Side-chain swaps in a minibinder against ribosome hibernation promoting factor

The starting design was a 93-residue helical minibinder, and its target was ribosome hibernation promoting factor from Cellvibrionales, possibly a single domain of it.

Target: MQINITGHHVEITDAIRDAVNAKMEKIQQQFPDVASIHVIATVEKHEQIAEASTHYLGQDVSAKAKAGDLYQAINEMTSKLTSLMKRQKEKVKSHSHEKPLAVEEIATETEIEIEQD

Starting design: QLLALPMFDAFVLLEKGNPKQKRLLRRFLRLAKRFRKADDDGDNREMRRLVRQIKKVADELAKEGSSKLWREFIRRLRRWIREAEEELAAADQ

Backbone model:
Amino acid sequence: MQINITGHHVEITDAIRDAVNAKMEKIQQQFPDVASIHVIATVEKHEQIAEASTHYLGQDVSAKAKAGDLYQAINEMTSKLTSLMKRQKEKVKSHSHEKPLAVEEIATETEIEIEQD
Amino acid sequence: QLLALPMFDAFVLLEKGNPKQKRLLRRFLRLAKRFRKADDDGDNREMRRLVRQIKKVADELAKEGSSKLWREFIRRLRRWIREAEEELAAADQ
């Protein structure tokens, strides 16, 4: 799996690179079909932003989080990305294996942003 | 404006640190947050006081780890300290 990291107004230090790589590798362990993930870290005076985008099971998936520090933003972004990928995996699995009974599975109350393009 | 304090490095090192390393990293993080508030408030006296305390913690931290990430953290922190001392000294003119 290939991980590309871009910094806006922040140097991508070894600490940032190692932390992002470790979190994205855990995502790849859960979702082995992921070939690449692009991560953007942005530091501004009032907010720190982490965004990741990937192509997974035929869908472009993007997650973004803002926080008071970049470490928390990356953690929250990773959690959102995981949730989005779980939903895509279940969506594709349901269409491939047609379920006889509809079962409503509610795992979390997480707001999820899906980038369409 | 001053370079950002290397708080990210400290959070990463905190995850796998031994108890003494964690205690010092948490002290650094507390001081760094107080410095950001003093900077937002324009409180140069408090900023100078905090830089001295951060410098002392940096010297203690430098003795407690030797990994590549640890050495990079200390280098970045010491660079920040020098620049903060120069900027705050200029503000006294």
């Amino acid at each position: 799996m290939q991980i590309n990291i871009t910094g806006h107004h922040v140097e991508i230090t070894d600490a940032i690179r190692d932390a992002v790589n470790a979190k994205m590798e855990k995502i790849q362990q859960q979702f082995p079909d992921v070939a690449s993930i692009h991560v953007i870290a942005t530091v501004e005076k009032h907010e720190q932003i982490a965004e990741a985008s990937t192509h997974y099971l035929g869908q472009d998936v993007s997650a973004k989080a803002k926080a008071g520090d970049l470490y928390q933003a990356i953690n929250e972004m990773t959690s959102k990305l995981t949730s989005l990928m779980k939903r895509q995996k279940e969506k594709v699995k349901s269409h491939s294996h047609e379920k006889p009974l509809a079962v409503e599975e509610i795992a979390t109350e997480t707001e999820i942003e899906i980038e369409q393009d | 404006q001053l370079l950002a304090l290397p708080m990210f490095d400290a959070f990463v090192l905190l995850e796998k640190g031994n108890p003494k390393q964690k205690r010092l990293l948490r002290r650094f993080l507390r001081l760094a947050k107080r410095f950001r508030k003093a900077d937002d408030d324009g409180d140069n006296r408090e900023m100078r006081r905090l830089v001295r305390q951060i410098k002392k913690v940096a010297d203690e931290l430098a003795k407690e780890g030797s990994s590549k990430l640890w050495r990079e953290f200390i280098r970045r922190l010491r660079r920040w300290i020098r620049e903060a001392e120069e900027e705050l000294a200029a503000a006294d003119q």

The binder sat on the target through helices 1 and 4. From helix 1, F8 lay among target A15, I16, A19, L70, Y71 and I74, while F11, V12 and E15 gathered around target Y71, with E15 hydrogen-bonded to it. From helix 4, K68 formed a salt bridge with target D14, and E72 brought a like charge close to that aspartate. Binder L69 touched target D14 and A15, and binder R76 touched target T13.

All structures here were predicted, and every binding verdict was computed from them rather than measured. Each mutant was made from the best design so far, called the template. Swapped positions are always the binder's.

Mutant 1 swapped D to E at position 9, F to Y at 11, L to F at 25 and K to R at 56. D9 had grazed target A15, F11 had rested on target Y71, and the others had no lasting contact. The variant was dropped, being predicted to bind worse. It could not be docked reliably, and no single swap could be blamed.

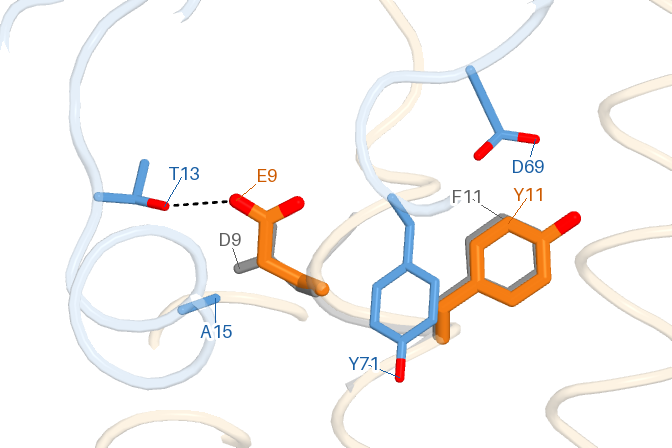
F11Y and D9E near target T13, A15, D69 and Y71, with old side chains gray, new ones orange and target residues blue. In every panel, a dashed line is a polar contact in that particular model; some don't hold up in repeat predictions, and the text doesn't count them.

Mutant 2 swapped Q to N at position 1, a loop residue with no regular target contact. This binder roughly matched the template in predicted binding and was not kept. The shorter amide also stayed clear of the target.

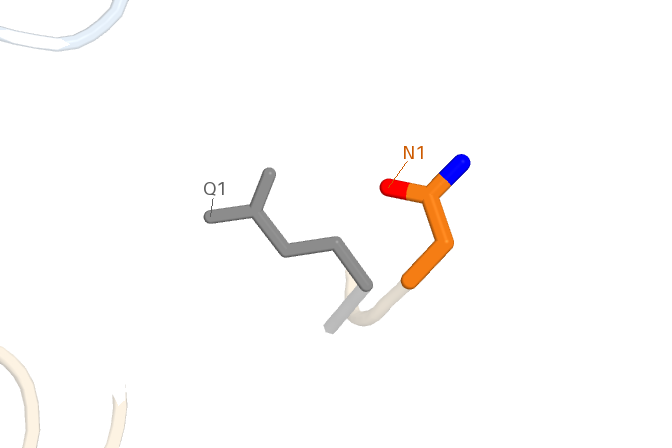
Q1N, with no target residue near enough to draw.

Mutant 3 swapped F to Y at position 11 alone, where the ring lay against target Y71. The swap conferred better predicted binding, and this became the template. Y11 kept that contact, and its hydroxyl may have suited the polar surroundings near target D69. The setback in mutant 1 therefore probably involved its other swaps.

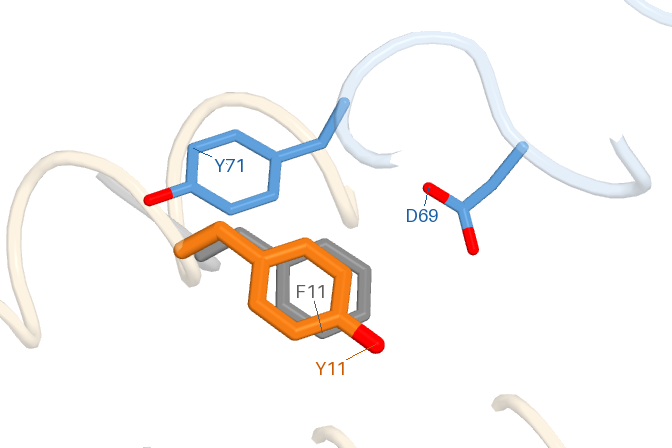
F11Y beside target D69 and Y71.

Mutant 4 swapped Y to K at position 11, K to M at 68, E to K at 72 and R to H at 76. The old residues had met target Y71, D14, D14 and T13, respectively. This variant was a drop, with far worse computed binding and no dependable placement. Losing both an aromatic contact and the salt bridge was a plausible cause.

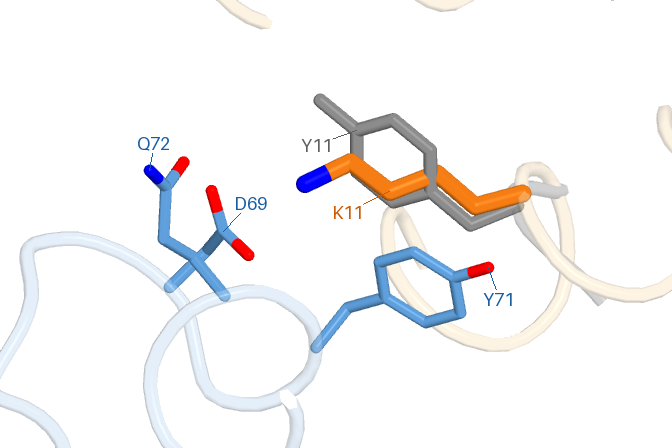
Y11K laid onto the template's pose, near target D69, Y71 and Q72.

Mutant 5 swapped E to R at position 15, R to H at 36, K to G at 68 and E to Y at 72. E15 had hydrogen-bonded to target Y71, R36 to the backbone of target G68, and K68 and E72 had flanked target D14. The binder fell far short of the template in prediction, and its docking was uncertain. Lost polar pairings or a glycine weakening helix 4 could have contributed.

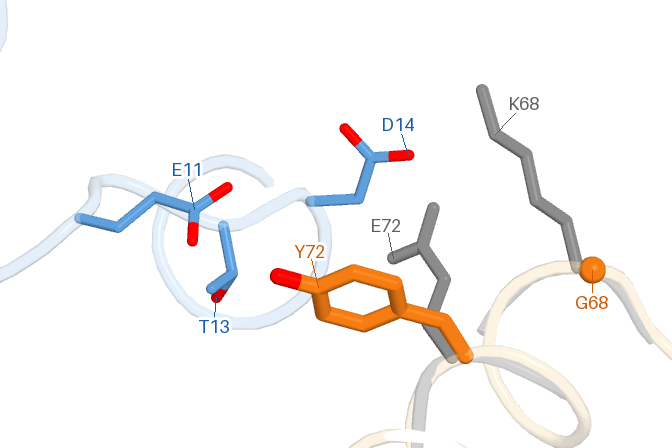
E72Y and K68G laid onto the template's pose, near target E11, T13 and D14.

Mutant 6 swapped F to Y at position 8, in the pocket lined by target A15, I16, A19, L70, Y71 and I74. Against the template, this sharply diminished predicted binding, leaving no trustworthy complex. The mostly nonpolar pocket probably lacked room or a partner for a hydroxyl.

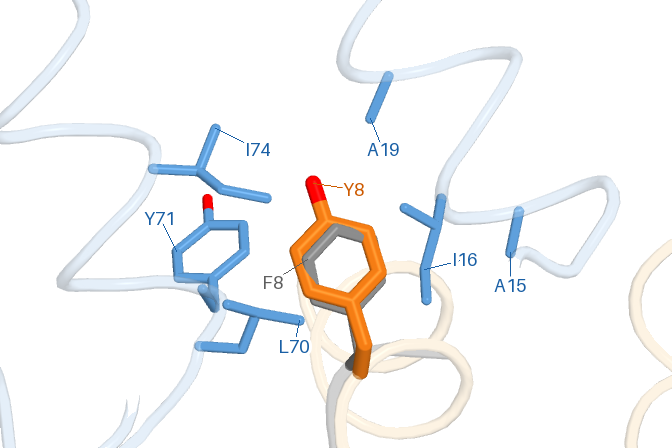
F8Y among target A15, I16, A19, L70, Y71 and I74.

Mutant 7 swapped Y to A at position 11, which had leaned on target Y71. The variant was discarded as a far worse predicted binder. No convincing pose emerged, suggesting that a methyl group could not replace the ring's broad contact.

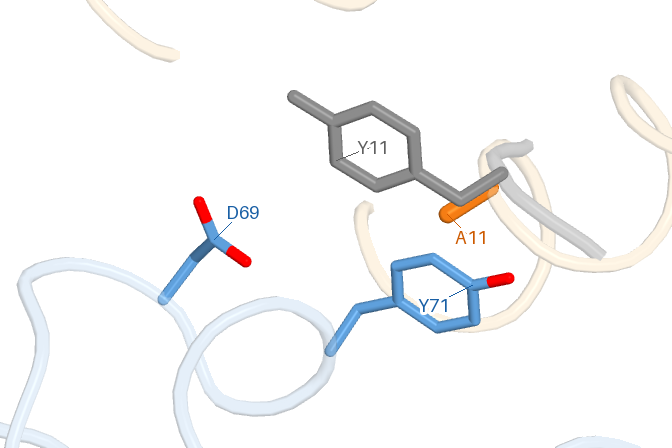
Y11A beside target D69 and Y71.

Mutant 8 swapped R to N at position 36 in helix 2, where arginine had hydrogen-bonded to the backbone of target G68. This binder was predicted to outbind the template by a wide margin and replaced it. N36 itself made no persistent contact. However, binder A4 now met target V43 and binder L5 met target V10 and T13, while binder L69 and E72 eased away from the target's D14 region. The shorter side chain may have let the start of helix 1 settle closer.

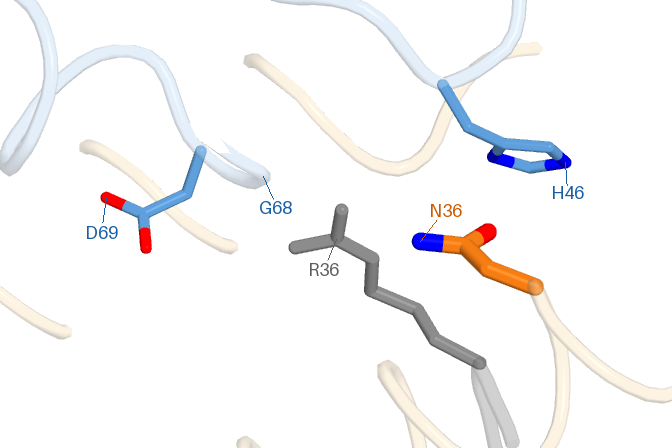
R36N near target H46, G68 and D69.

Mutant 9 swapped L to D at position 2, A to W at 4, F to Y at 8 and Y to I at 11. L2 and A4 had touched target V43, the former only lightly, and F8 had filled the pocket. Y11 had contacted target Y71 and by now hydrogen-bonded to target D69. Together the swaps conferred much poorer modelled binding, with no credible pose. The position 8 swap had been damaging alone, so little could be learned about the rest.

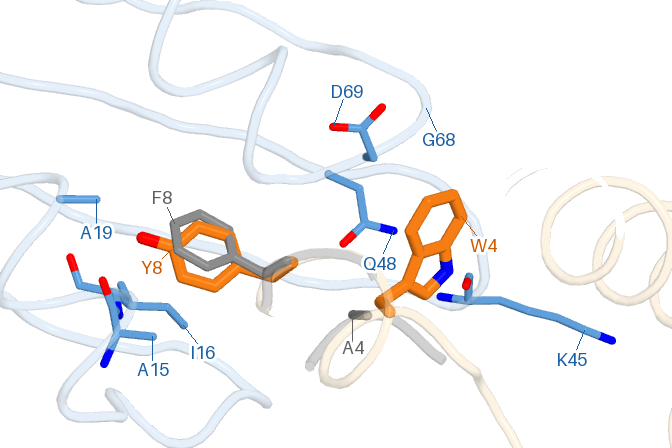
F8Y and A4W laid onto the template's pose, near target A15, I16, A19, K45, Q48, G68 and D69.

Mutant 10 swapped E to M at position 15, the hydrogen-bond partner of target Y71. The variant was set aside for worse predicted binding. M15 only brushed Y71, and although binder E72 no longer sat near the like charge of target D14, that apparently did not repay the lost hydrogen bond.

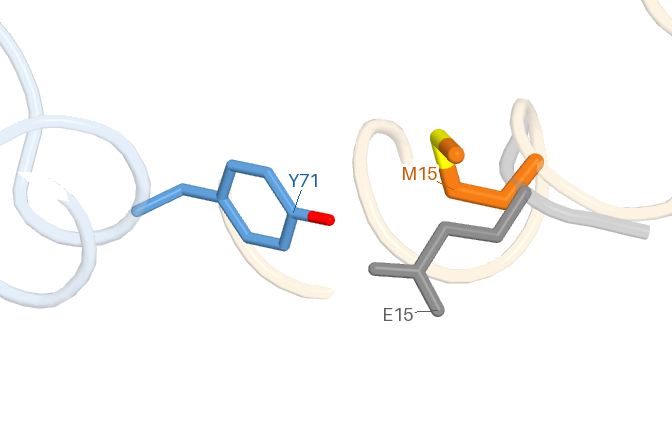
E15M beside target Y71.

Mutant 11 swapped D to R at position 40, which had touched and hydrogen-bonded to target H46. This binder greatly underperformed the template in prediction. R40 found no partner, and binder A4 and L5 lost their contacts as binder L69 returned to target D14. A long cation may have been unwelcome near target K45 and H46.

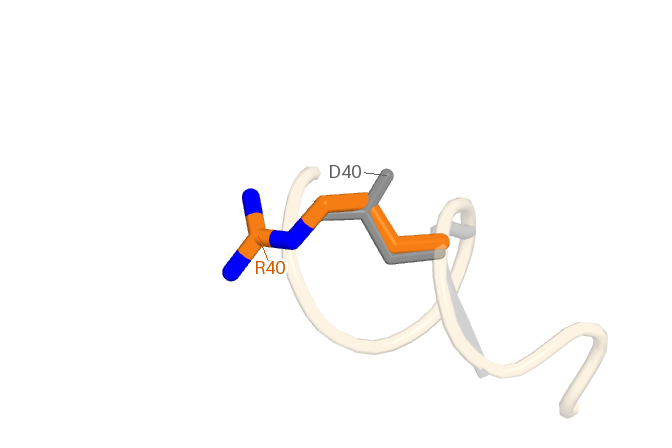
D40R with the old binder laid onto the new pose and no target residue close enough to draw.

Mutant 12 swapped M to A at position 7, which had skimmed target D69. The swap weakened predicted binding relative to the template. A7 did not reach the target, and binder L69 regained target A15. Even this marginal methionine may have helped seat helix 1.

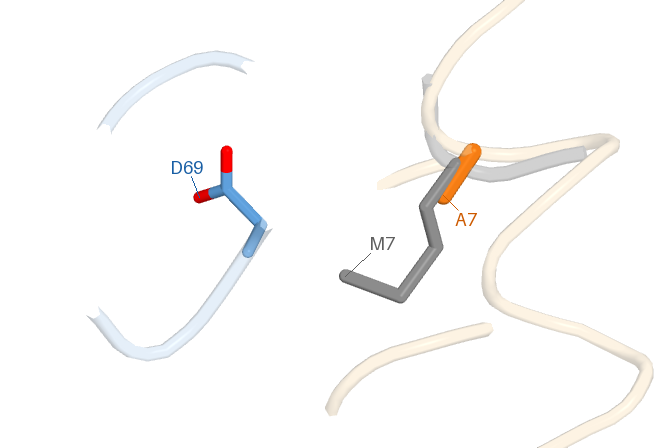
M7A near target D69.

Mutant 13 swapped L to F at position 5, which had sat against target V10 and T13. The variant was a drop, expected to bind far worse. F5 kept V10 but lost T13, and binder L69 moved back onto target D14 and A15. The rigid ring probably fitted this spot less well than leucine.

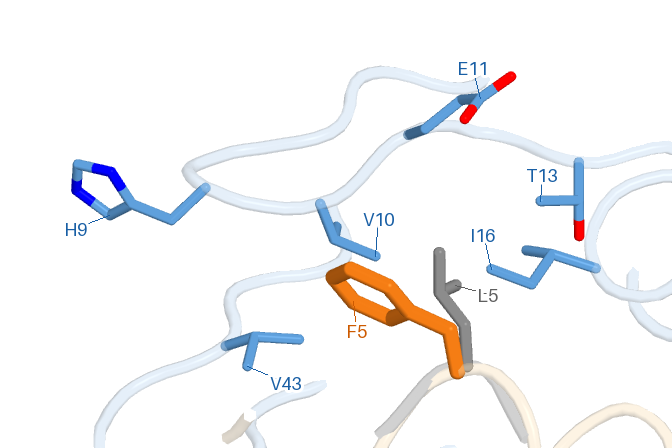
L5F among target H9, V10, E11, T13, I16 and V43.

Mutant 14 swapped N to Q at position 36, which had no consistent target contact. This binder trailed the template badly in computed binding and gave no reliable complex. Contacts did not explain it, though glutamine and arginine both being longer than asparagine hinted at limited room.

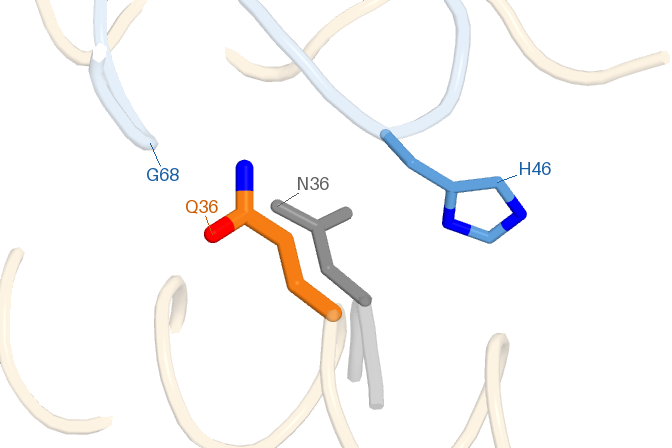
N36Q near target H46 and G68.

Mutant 15 swapped L to V at position 2, a loop residue in glancing contact with target V43. Against the template, it greatly reduced predicted binding. V2 lost that contact and the pose shifted, lifting binder A4 and L5 off the target and returning binder L69 to target D14 and A15. Leucine's reach may have steadied this end.

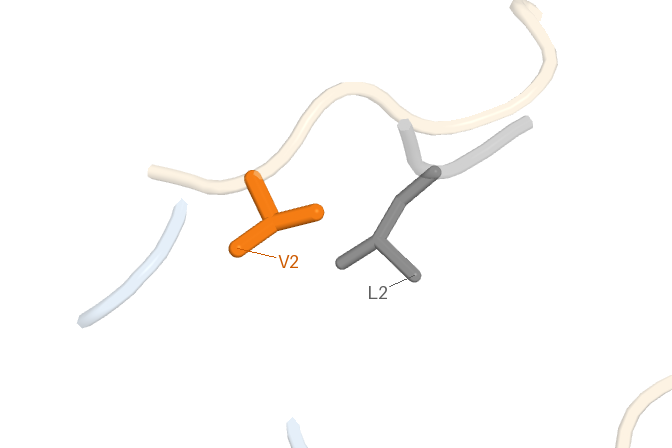
L2V with the old binder laid onto the new pose and no target residue within drawing range.

Mutant 16 swapped K to T at position 16, D to Y at 40, S to D at 66 and W to R at 80. Only D40 had held a steady contact, with target H46. The variant was a keeper, predicted to bind better, and became the template. Y40 lay against H46 without the old hydrogen bond, the other new residues stayed off the target, and binder Q1 gained a hydrogen bond to target Q48. Ring-to-ring packing may have helped, but no swap could be credited alone.

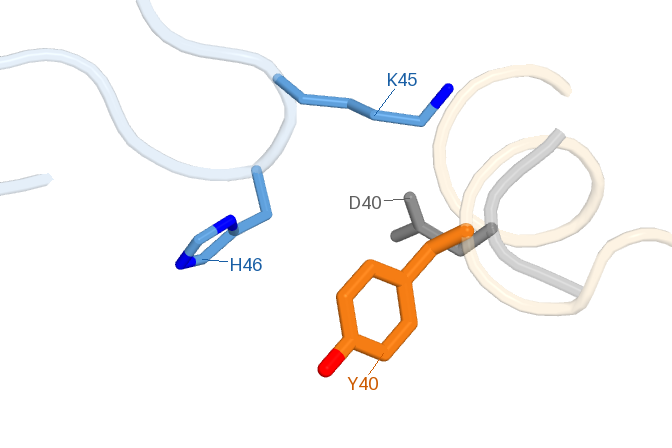
D40Y beside target K45 and H46.

Mutant 17 swapped F to L at position 8, E to Q at 15, D to E at 39 and L to K at 69. F8 had occupied the pocket, E15 had hydrogen-bonded to target Y71, D39 had formed a salt bridge with target K45, and L69 had grazed target A15. This binder was modelled as far weaker than the template, with its position unresolved. An underfilled pocket was one possible cause.

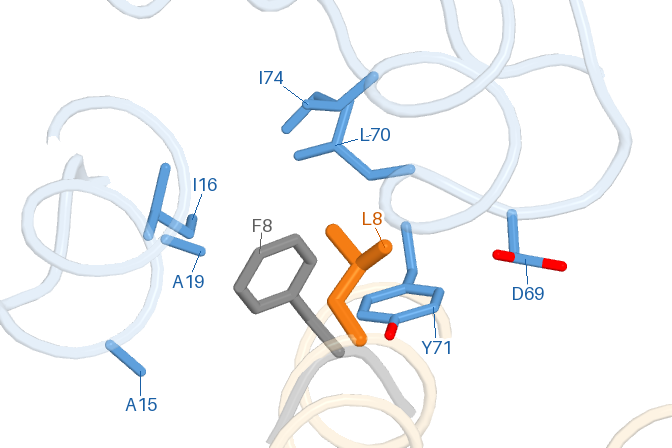
F8L laid onto the template's pose, among target A15, I16, A19, D69, L70, Y71 and I74.

Mutant 16 was the best overall, with a confidently modelled interface and far better predicted binding than the start. It carried Y11, T16, N36, Y40, D66 and R80.

Final design: QLLALPMFDAYVLLETGNPKQKRLLRRFLRLAKRFNKADYDGDNREMRRLVRQIKKVADELAKEGDSKLWREFIRRLRRRIREAEEELAAADQ

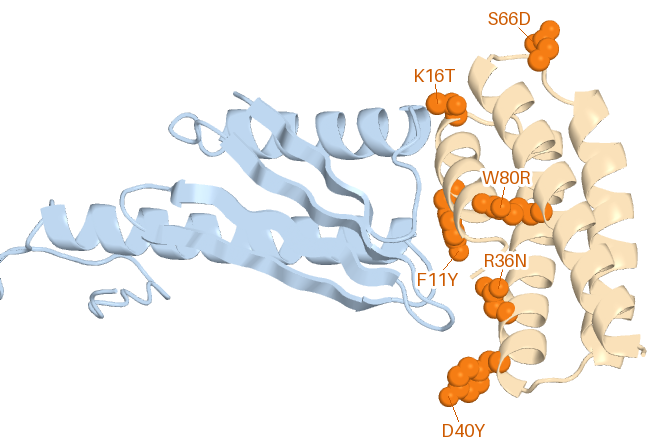
The final complex, target pale blue and binder pale orange, with side chains that differ from the start as orange spheres.

For this target, the predictions favored phenylalanine at binder position 8 in the nonpolar pocket, with tyrosine at 11 and hydrogen-bonding glutamate at 15 against target Y71. They favored keeping the start of helix 1 seated, with binder A4 on target V43 and L5 on target V10 and T13, apparently supported by L2, M7 and a short asparagine at 36. Position 40 accepted aspartate or tyrosine against target H46. The best design also paired binder K68 with target D14, D39 with target K45 and Q1 with target E44, Q48 and G68, though neither salt bridge was tested alone. The predictions argued against a hydroxyl at 8, alanine at 7 or 11, methionine at 15, phenylalanine at 5, valine at 2, glutamine or arginine at 36, and arginine at 40.